Biochemist: Which surface does this nanobody cover on its target, a DUF4286 domain-containing protein from Arcticibacterium luteifluviistationis? Both chains are numbered sequentially, with no antibody scheme.

Target: MILHLILSSFTFSIEYSHALLFENSLNTEIVPFLNSLEEVKSLKLYKLITDIETGGQNLSLQIFLENMDKHKSIEANHKAKILSILDAKFAGKYVYFQSLLEEI

Starting nanobody: QVQLVESGGGLVQAGDSLRLSCAASGRTDSIYGMAWFRQAPGKEREFVAAIRWSSGSTYYADSVRGRFTISKDNAKNTVNLRMNSLKSEDTAIYYCAAYVPSSSSSRDYINIYIYWGQGTQVTVSS

Computed backbone of the complex, before any changes:
């Protein structure tokens, strides 16, 4: 049996005035934390460059996982910490949604 | 400490272009990014554009996207704002800002301080 990779994708929308600081927190706090976790196969961080009116800057944090069990472990054990770190500086300044994708 | 000096402001006509510059001096070796803000009379200071120093990634307020371009010159620790298709509502004092971590080490980027310039006036007449 060949297991398909799982992508857990966070899409953040951050007020433009805080976008540079938010990017810094992702790069210096969130990404190093996630990279230290055995569940995480790799990460990619992207900025939305398509000109759409969203009221804020969109950033995509893509977490590549070996399987669904790794995803469930992150959700149960680590997601609250990610959000706590961001909320300490940016509560009320951003929203997010999460997508879960399977490689095909 | 970091000192910021804006230049390039002035009086122009609607539809004209103008280029602002901001030179950073002092302890500039670890600038994380630079930005432009503006403040019109009777209004709060608002974000205009920013640039991440290492990557060159840019950020724009919706009101200026497509008309304004932020750019950097690493060798001179300078950020520029090219303003095209100027409108009367762009009239404001334009302030340069620099984002500087509390330490030059990458692991110390948790705290970023913001330094401000004195501002340069841009006036757009119709």
């Amino acid at each position: 049996m060949i297991l398909h990779l799982i992508l857990s994708s966070f899409t953040f929308s951050i007020e433009y005035s805080h976008a540079l600081l938010f990017e810094n927190s992702l790069n210096t706090e969130i990404v190093p934390f996630l990279n230290s976790l055995e569940e995480v196969k790799s990460l990619k961080l992207y900025k939305l460059i398509t000109d759409i009116e969203t009221g804020g800057q969109n950033l995509s944090l893509q977490i590549f996982l070996e399987n669904m069990d790794k995803h469930k472990s992150i959700e149960a054990n680590h997601k609250a910490k990610i959000l706590s770190i961001l909320d300490a500086k940016f509560a009320g300044k951003y929203v997010y949604f999460q997508s879960l994708l399977e490689e095909i | 400490q970091v000192q910021l000096v804006e230049s390039g402001g002035g009086l122009v006509q609607a539809g004209d272009s103008l280029r602002l510059s901001c030179a950073a001096s002092g302890r500039t070796d670890s600038i994380y990014g630079m930005a432009w803000f503006r403040q019109a009379p009777g209004k709060e200071r608002e974000f205009v554009a920013a640039i991440r120093w290492s990557s060159g990634s840019t950020y724009y307020a919706d009101s200026v996207r497509g008309r304004f371009t932020i750019s950097k010159d690493n060798a001179k620790n300078t950020v520029n704002l090219r303003m095209n298709s100027l409108k009367s509502e762009d009239t404001a004092i334009y302030y340069c800002a620099a984002y500087v971590p509390s330490s030059s080490s990458s692991r110390d980027y948790i705290n970023i301080y913001i330094y401000w310039g004195q501002g340069t006036q841009v006036t757009v007449s119709s």

Structural biologist: Mainly a helix carrying target L20, L21, E23 and N24, with loop residues Y16 and S17 and strand residues K47 and Q57 alongside. The nanobody uses all three CDRs and some framework. Every structure and outcome here is computed, not measured.

Biochemist: Would Y to L at position 32, with S to R at position 106, be a gain or a loss?

Structural biologist: A large predicted gain, making this the parent sequence. In CDR1, Y32 packs against target L20 and N24, which leucine only grazes. In CDR3, S106 brushes target T28, while arginine has no lasting contact. Binder Y59 gains packing on target E23, but other contacts disappear, so the interface doesn't explain the improvement.

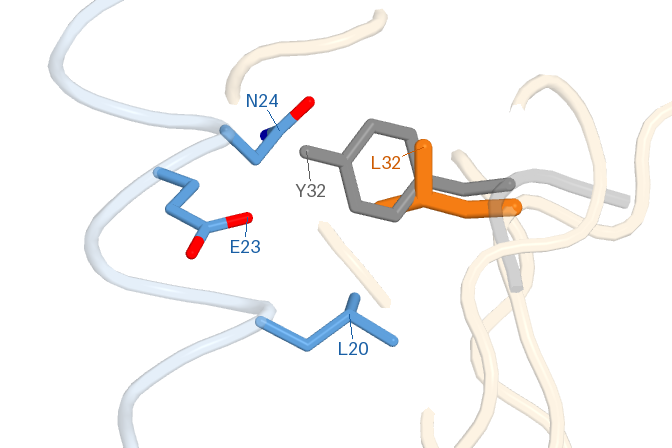
Y to L at position 32 beside target L20, E23 and N24, with the old side chain gray, the new orange and target residues blue. In every panel, a dashed line is a polar contact in that particular model; the text goes by what most predictions agree on, which may be fewer bonds.

Biochemist: Is Y to K at both positions 59 and 109 favourable or unfavourable?

Structural biologist: Strongly unfavourable in the prediction, with no reliable pose. In CDR2, Y59 lies against target A19, L20, E23, K47 and Q57 and hydrogen-bonds to E23. In CDR3, Y109 meets target N24 and T28. Flexible, charged lysines probably replace those rings poorly.

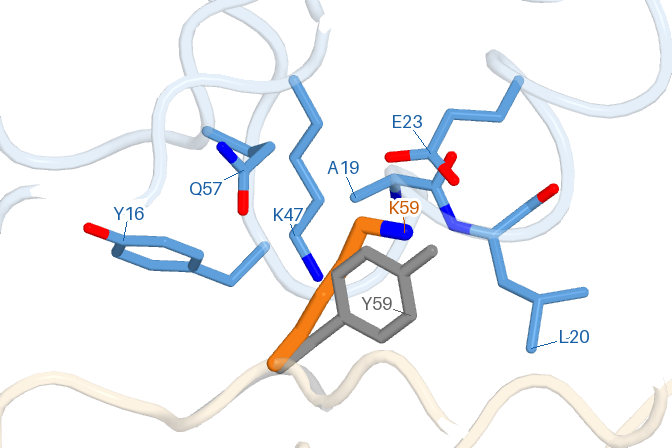
Y to K at position 59, overlaid on the parent's pose near target L20, E23 and K47.

Biochemist: Assume G to F at position 33 and R to H at position 52. Is binding predicted to drop?

Structural biologist: Yes, sharply, and the docking becomes uncertain. Histidine is shorter and mostly neutral, so it would hardly preserve binder R52's salt bridge to target E23. Phenylalanine may also crowd the spot where G33 skims target L20.

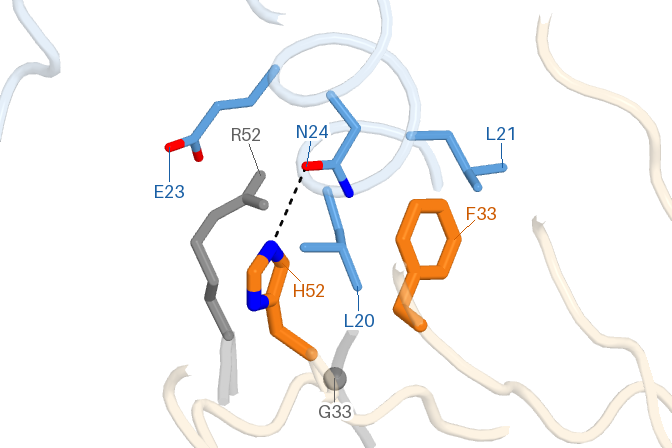
R to H at position 52 and G to F at position 33, near target L20, E23 and N24.

Biochemist: What do R to E at position 52 and S to F at position 57 do to affinity?

Structural biologist: They lower predicted affinity greatly, leaving no trustworthy pose. Glutamate could turn the salt bridge with target E23 into repulsion, while phenylalanine adds bulk where serine just reaches target K47.

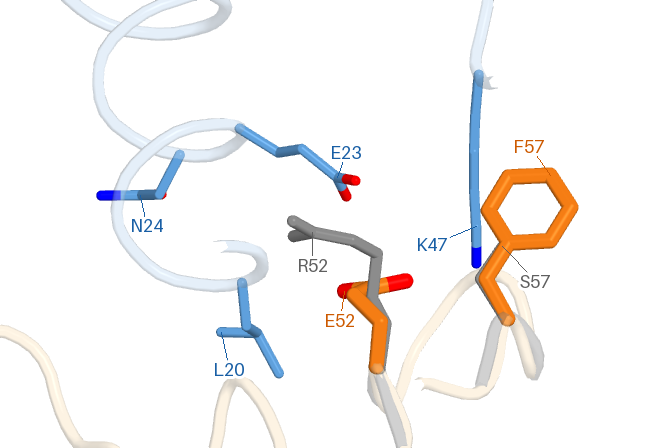
R to E at position 52 and S to F at position 57, overlaid on the parent's pose near target E23 and K47.

Biochemist: Would you expect L to Y at position 32 and I to P at position 110 to help engagement?

Structural biologist: No, they should hinder it badly, and the placement is unresolved. Binder I110 packs on target E29, and its backbone hydrogen-bonds to target K89. Proline could distort that backbone, though the returning tyrosine may contribute too.

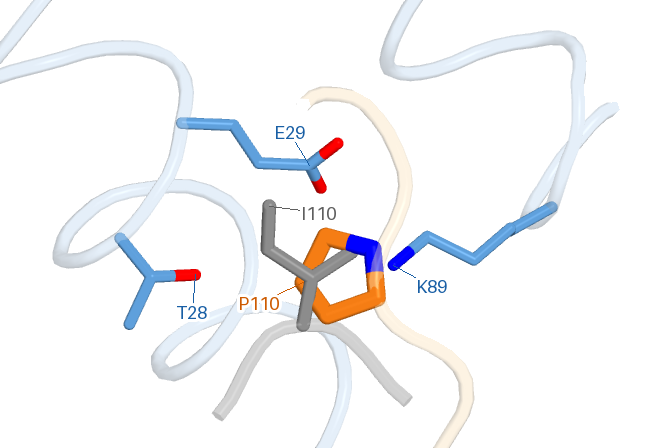
I to P at position 110, near target T28, E29 and K89.

Biochemist: Does affinity rise or fall with Y to Q at position 59, Y to V at position 99 and Y to S at position 109?

Structural biologist: It is predicted to fall steeply, without a dependable pose. Three rings go at once, including CDR3's Y99, which covers target L20 and L21. The smaller replacements probably leave that hydrophobic patch poorly covered.

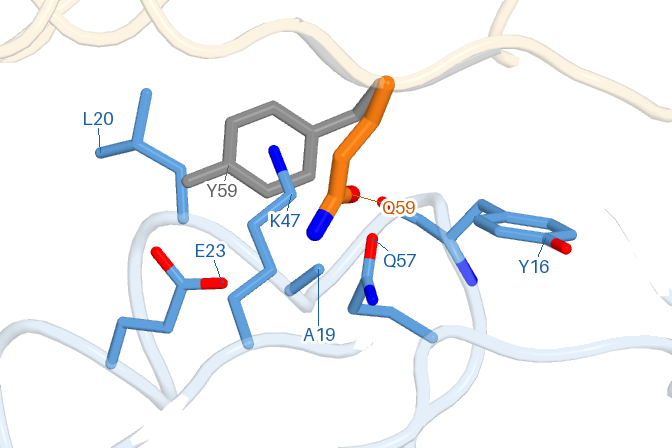
Y to Q at position 59, overlaid on the parent's pose near target L20, E23 and K47.

Biochemist: Gain or loss for L to I at position 32 with R to Y at position 52?

Structural biologist: A clear predicted gain, and this becomes the parent sequence. I32 packs on target N24, which leucine only grazed. Y52 gives up the salt bridge but keeps packing on target L20 and E23, adds N24, and hydrogen-bonds to N24 and N27. Binder S55 and S57 now hydrogen-bond to target E23, although Y109 loses its bond to target N24 and R65 its bond to target Y16. I infer that a ring with a polar tip suits this partly polar helix, but neither mutation is isolated.

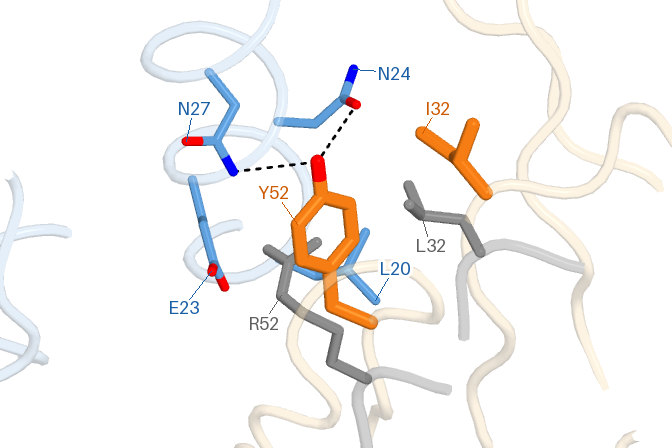
R to Y at position 52 and L to I at position 32, near target L20, E23, N24 and N27.

Biochemist: Is Y to W at position 52 with Y to K at position 109 favourable?

Structural biologist: It is predicted to be very unfavourable, with no settled arrangement. Tryptophan is bulkier and lacks the hydroxyl that could bond to target N24 and N27. Lysine removes the ring now resting on target A88.

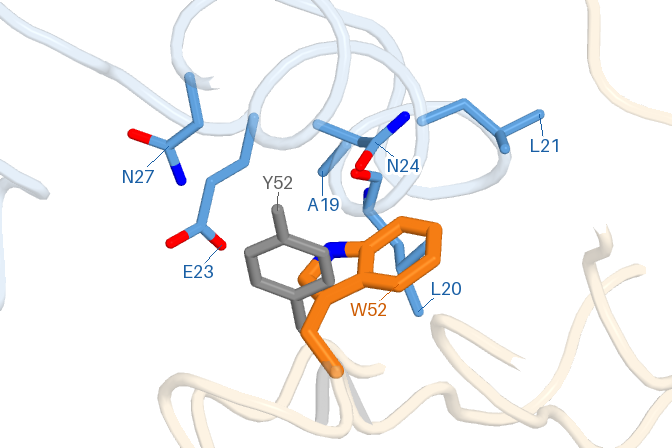
Y to W at position 52, overlaid on the parent's pose near target L20, N24 and N27.

Biochemist: Suppose I to L at both positions 32 and 51. Does predicted binding drop?

Structural biologist: Yes, heavily, and the pose is unreliable. Binder I32 rests on target N24, while I51 scarcely reaches target L20. Side-chain branching may matter, but these contacts don't explain so large an effect.

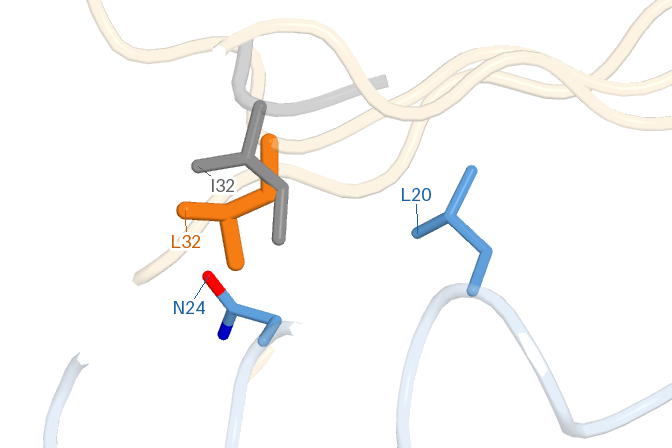
I to L at position 32, overlaid on the parent's pose near target L20 and N24.

Biochemist: What happens to affinity with Y to H at position 59 and Y to G at position 109?

Structural biologist: Predicted affinity falls a long way, with no convincing docking. Histidine may be too short to cover Y59's patch and still bond to target E23. Glycine offers target A88 no side chain and could loosen CDR3.

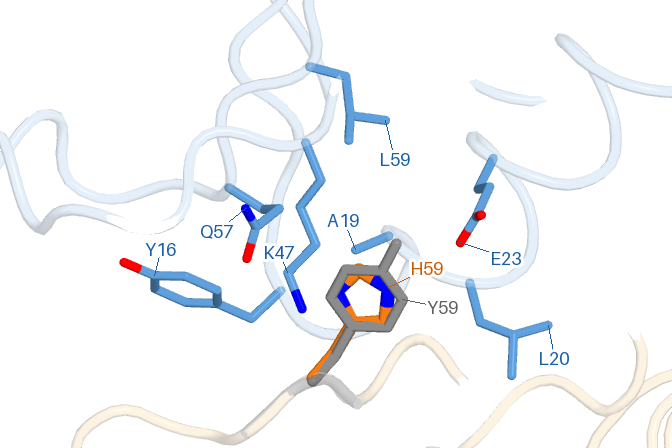
Y to H at position 59, overlaid on the parent's pose near target L20, E23 and K47.

Biochemist: Should I to Y at position 32, Y to K at position 52 and I to F at position 112 help?

Structural biologist: No, they should hinder engagement considerably. Y32 adds packing on target L20, and F112 on target N24, but K52 retains only target L20. The bonds to target N24 and N27 from position 52 vanish, as do both serine bonds to target E23. Binder D62 also nears the like-charged target D51. Extra packing apparently cannot compensate.

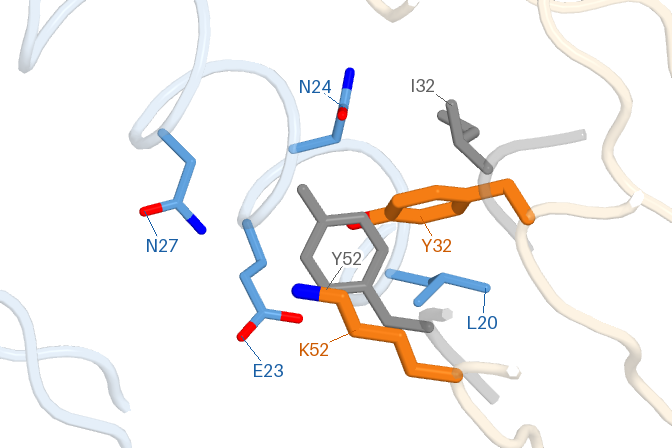
Y to K at position 52 and I to Y at position 32, near target L20, E23, N24 and N27.

Biochemist: Does a variant with S to H at position 55, S to Y at position 57 and Y to Q at position 109 gain or lose affinity?

Structural biologist: It loses a great deal in the prediction, and its placement is doubtful. Both serines hydrogen-bond to target E23, where rings may not fit. Glutamine also replaces the ring against target A88.

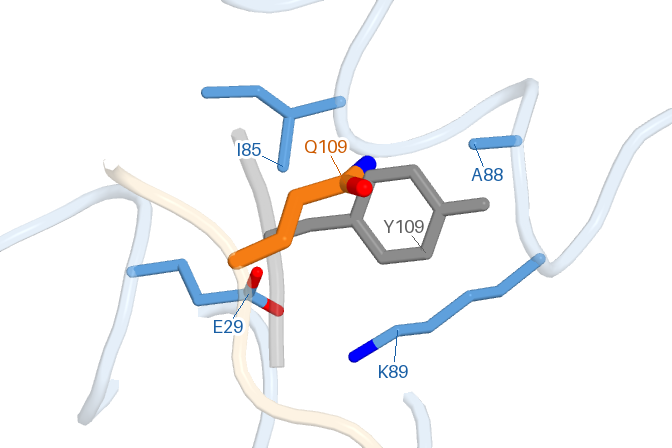
Y to Q at position 109, near target E29, A88 and K89.

Biochemist: Would I to Y at position 32 with Y to V at position 52 be a gain or a loss?

Structural biologist: A large predicted loss. Y32 again packs on target L20 and N24, but valine reaches only L20 and has no side-chain hydrogen bonds to offer. Both serines release target E23, with S57 switching to target K47. This suggests Y52 helps organize the neighbouring bonds.

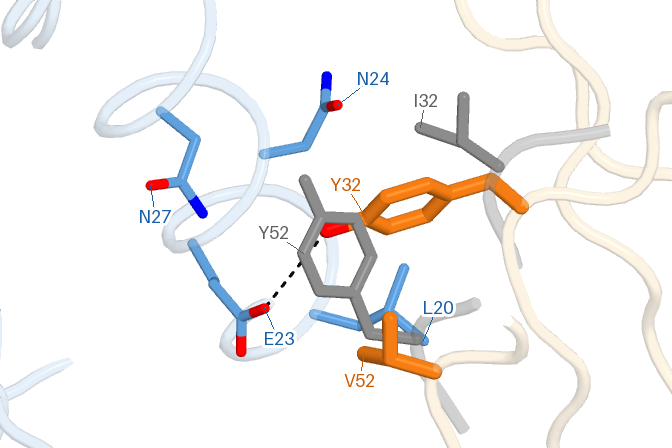
Y to V at position 52 and I to Y at position 32, near target L20, E23, N24 and N27.

Biochemist: Favourable or unfavourable: I to M at position 51, T to I at position 58 and P to E at position 101?

Structural biologist: Plainly favourable in the prediction, so all three enter the parent sequence. Position 51 still just grazes target L20, position 58 keeps its backbone hydrogen bond to target K47, and position 101 has no stable contact before or after. The contacts leave the gain unexplained.

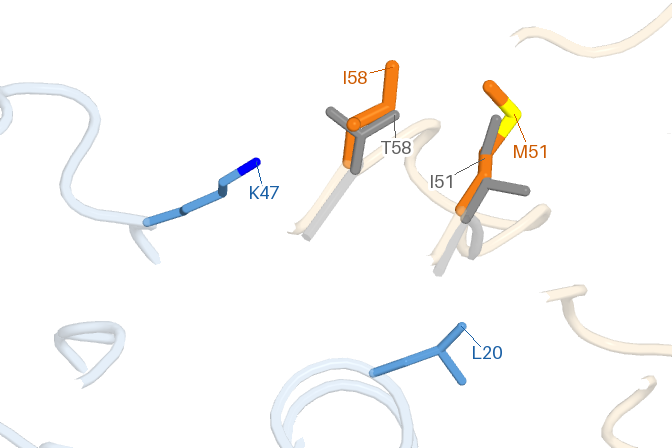
T to I at position 58 and I to M at position 51, near target L20 and K47.

Biochemist: Assume Y to W at position 59 and Y to F at position 99. Is a drop predicted?

Structural biologist: Yes, a big one, and the nanobody docks differently. W59 has no persistent contact, and F99 lies on target F97 instead of L20 and L21. Aromatic character alone seems insufficient to hold the original pose.

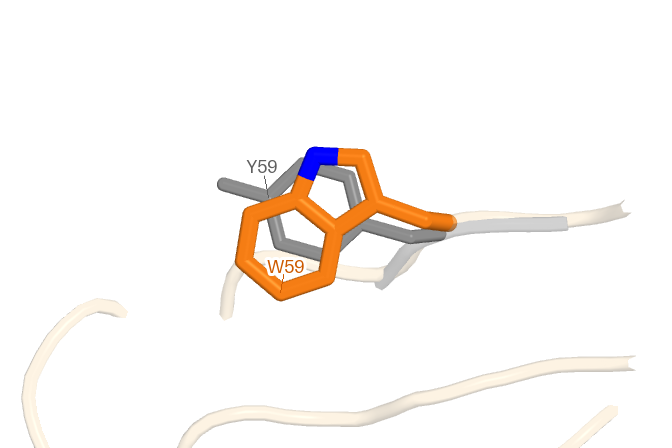
Y to W at position 59, with the parent overlaid on the new pose and no target residue close enough to draw.

Biochemist: What do Y to F at position 52, S to N at position 55 and Y to M at position 59 do to affinity?

Structural biologist: They lower it severely in the prediction, with no credible pose. Each removes a hydroxyl from a residue bonded to target E23, or to N24 and N27, which plausibly dismantles CDR2's polar network.

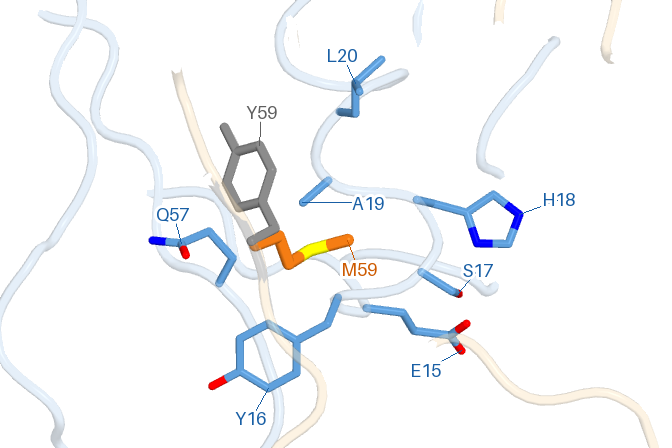
Y to M at position 59, overlaid on the parent's pose near target Y16, A19 and L20.

Biochemist: Would you expect Y to W at position 52 with Y to G at position 99 to help?

Structural biologist: No, engagement should suffer greatly, and the docking is unclear. Tryptophan again threatens the bonds to target N24 and N27, while glycine would uncover target L20 and L21.

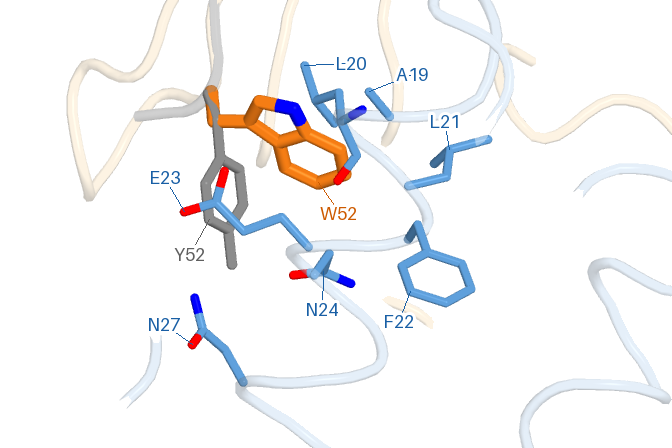
Y to W at position 52, overlaid on the parent's pose near target L20, N24 and N27.

Biochemist: Is affinity gained or lost with I to Y at position 32 and Y to F at position 99?

Structural biologist: Much is predicted to be lost, with no firm pose. Phenylalanine could still cover target L20 and L21, and Y32 packs on target N24 in other models, so the contacts offer no clear cause.

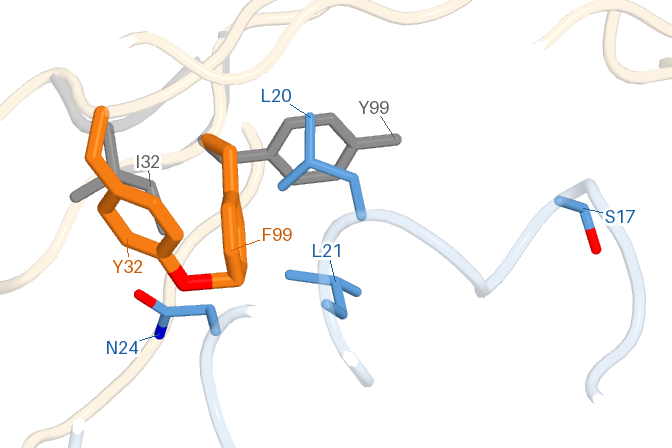
Y to F at position 99 and I to Y at position 32, overlaid on the parent's pose near target L20, L21 and N24.

Biochemist: Gain or loss for I to P at position 32, Y to W at position 59 and I to E at position 110?

Structural biologist: A major predicted loss, with the placement undetermined. Proline may bend CDR1 away from target N24, and tryptophan lacks Y59's hydroxyl for target E23. Glutamate could keep the backbone bond to target K89, but brings negative charge near target E29.

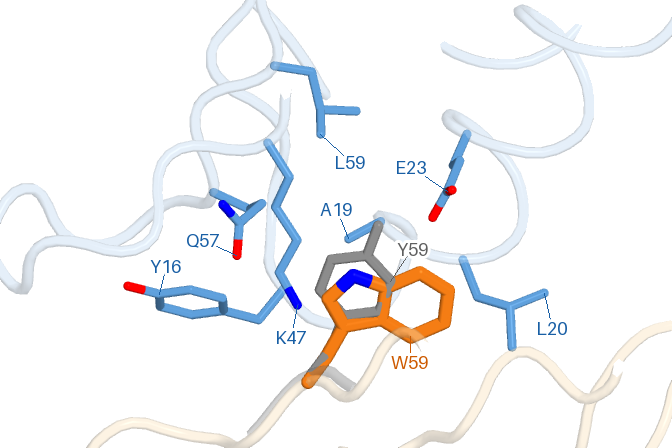
Y to W at position 59, overlaid on the parent's pose near target L20, E23 and K47.

Biochemist: Which design comes out best overall?

Structural biologist: The one carrying I32, M51, Y52, I58, E101 and R106. It is predicted to bind far better than the start, with a confidently modelled interface.

Final nanobody: QVQLVESGGGLVQAGDSLRLSCAASGRTDSIIGMAWFRQAPGKEREFVAAMYWSSGSIYYADSVRGRFTISKDNAKNTVNLRMNSLKSEDTAIYYCAAYVESSSSRRDYINIYIYWGQGTQVTVSS

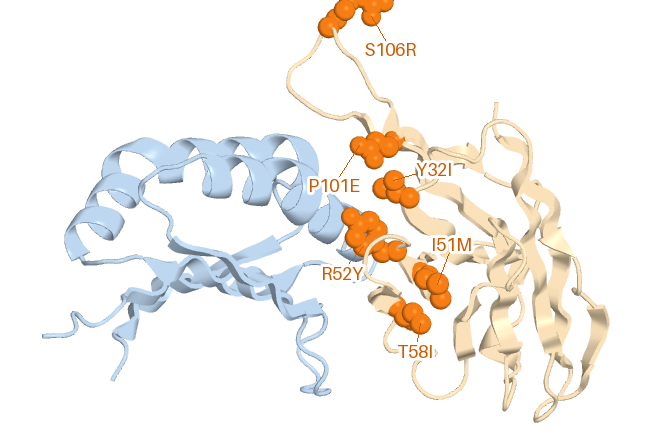
The final complex, with the target pale blue, the binder pale orange and side chains that differ from the start as orange spheres.

Biochemist: So what does this target want from a binder?

Structural biologist: The predictions favour hydrophobic cover for target L20 and L21, edged with hydrogen bonds to E23, N24 and N27. Binder Y52 and Y59 supply both, supported by small hydroxyl side chains at 55 and 57. Y99 and I112 pack on the leucines, and compact I32 sits against target N24. Framework F47, D62 and R65 meet target Y16, while the backbone at binder 58 and 110 bonds to target K47 and K89.

They disfavour replacing the tyrosines at 52, 59, 99 or 109, even with other aromatics, putting rings at 33, 55 or 57, restoring tyrosine at 32, and introducing proline at 32 or 110. Every variant combines mutations, so these preferences for individual positions remain inferences.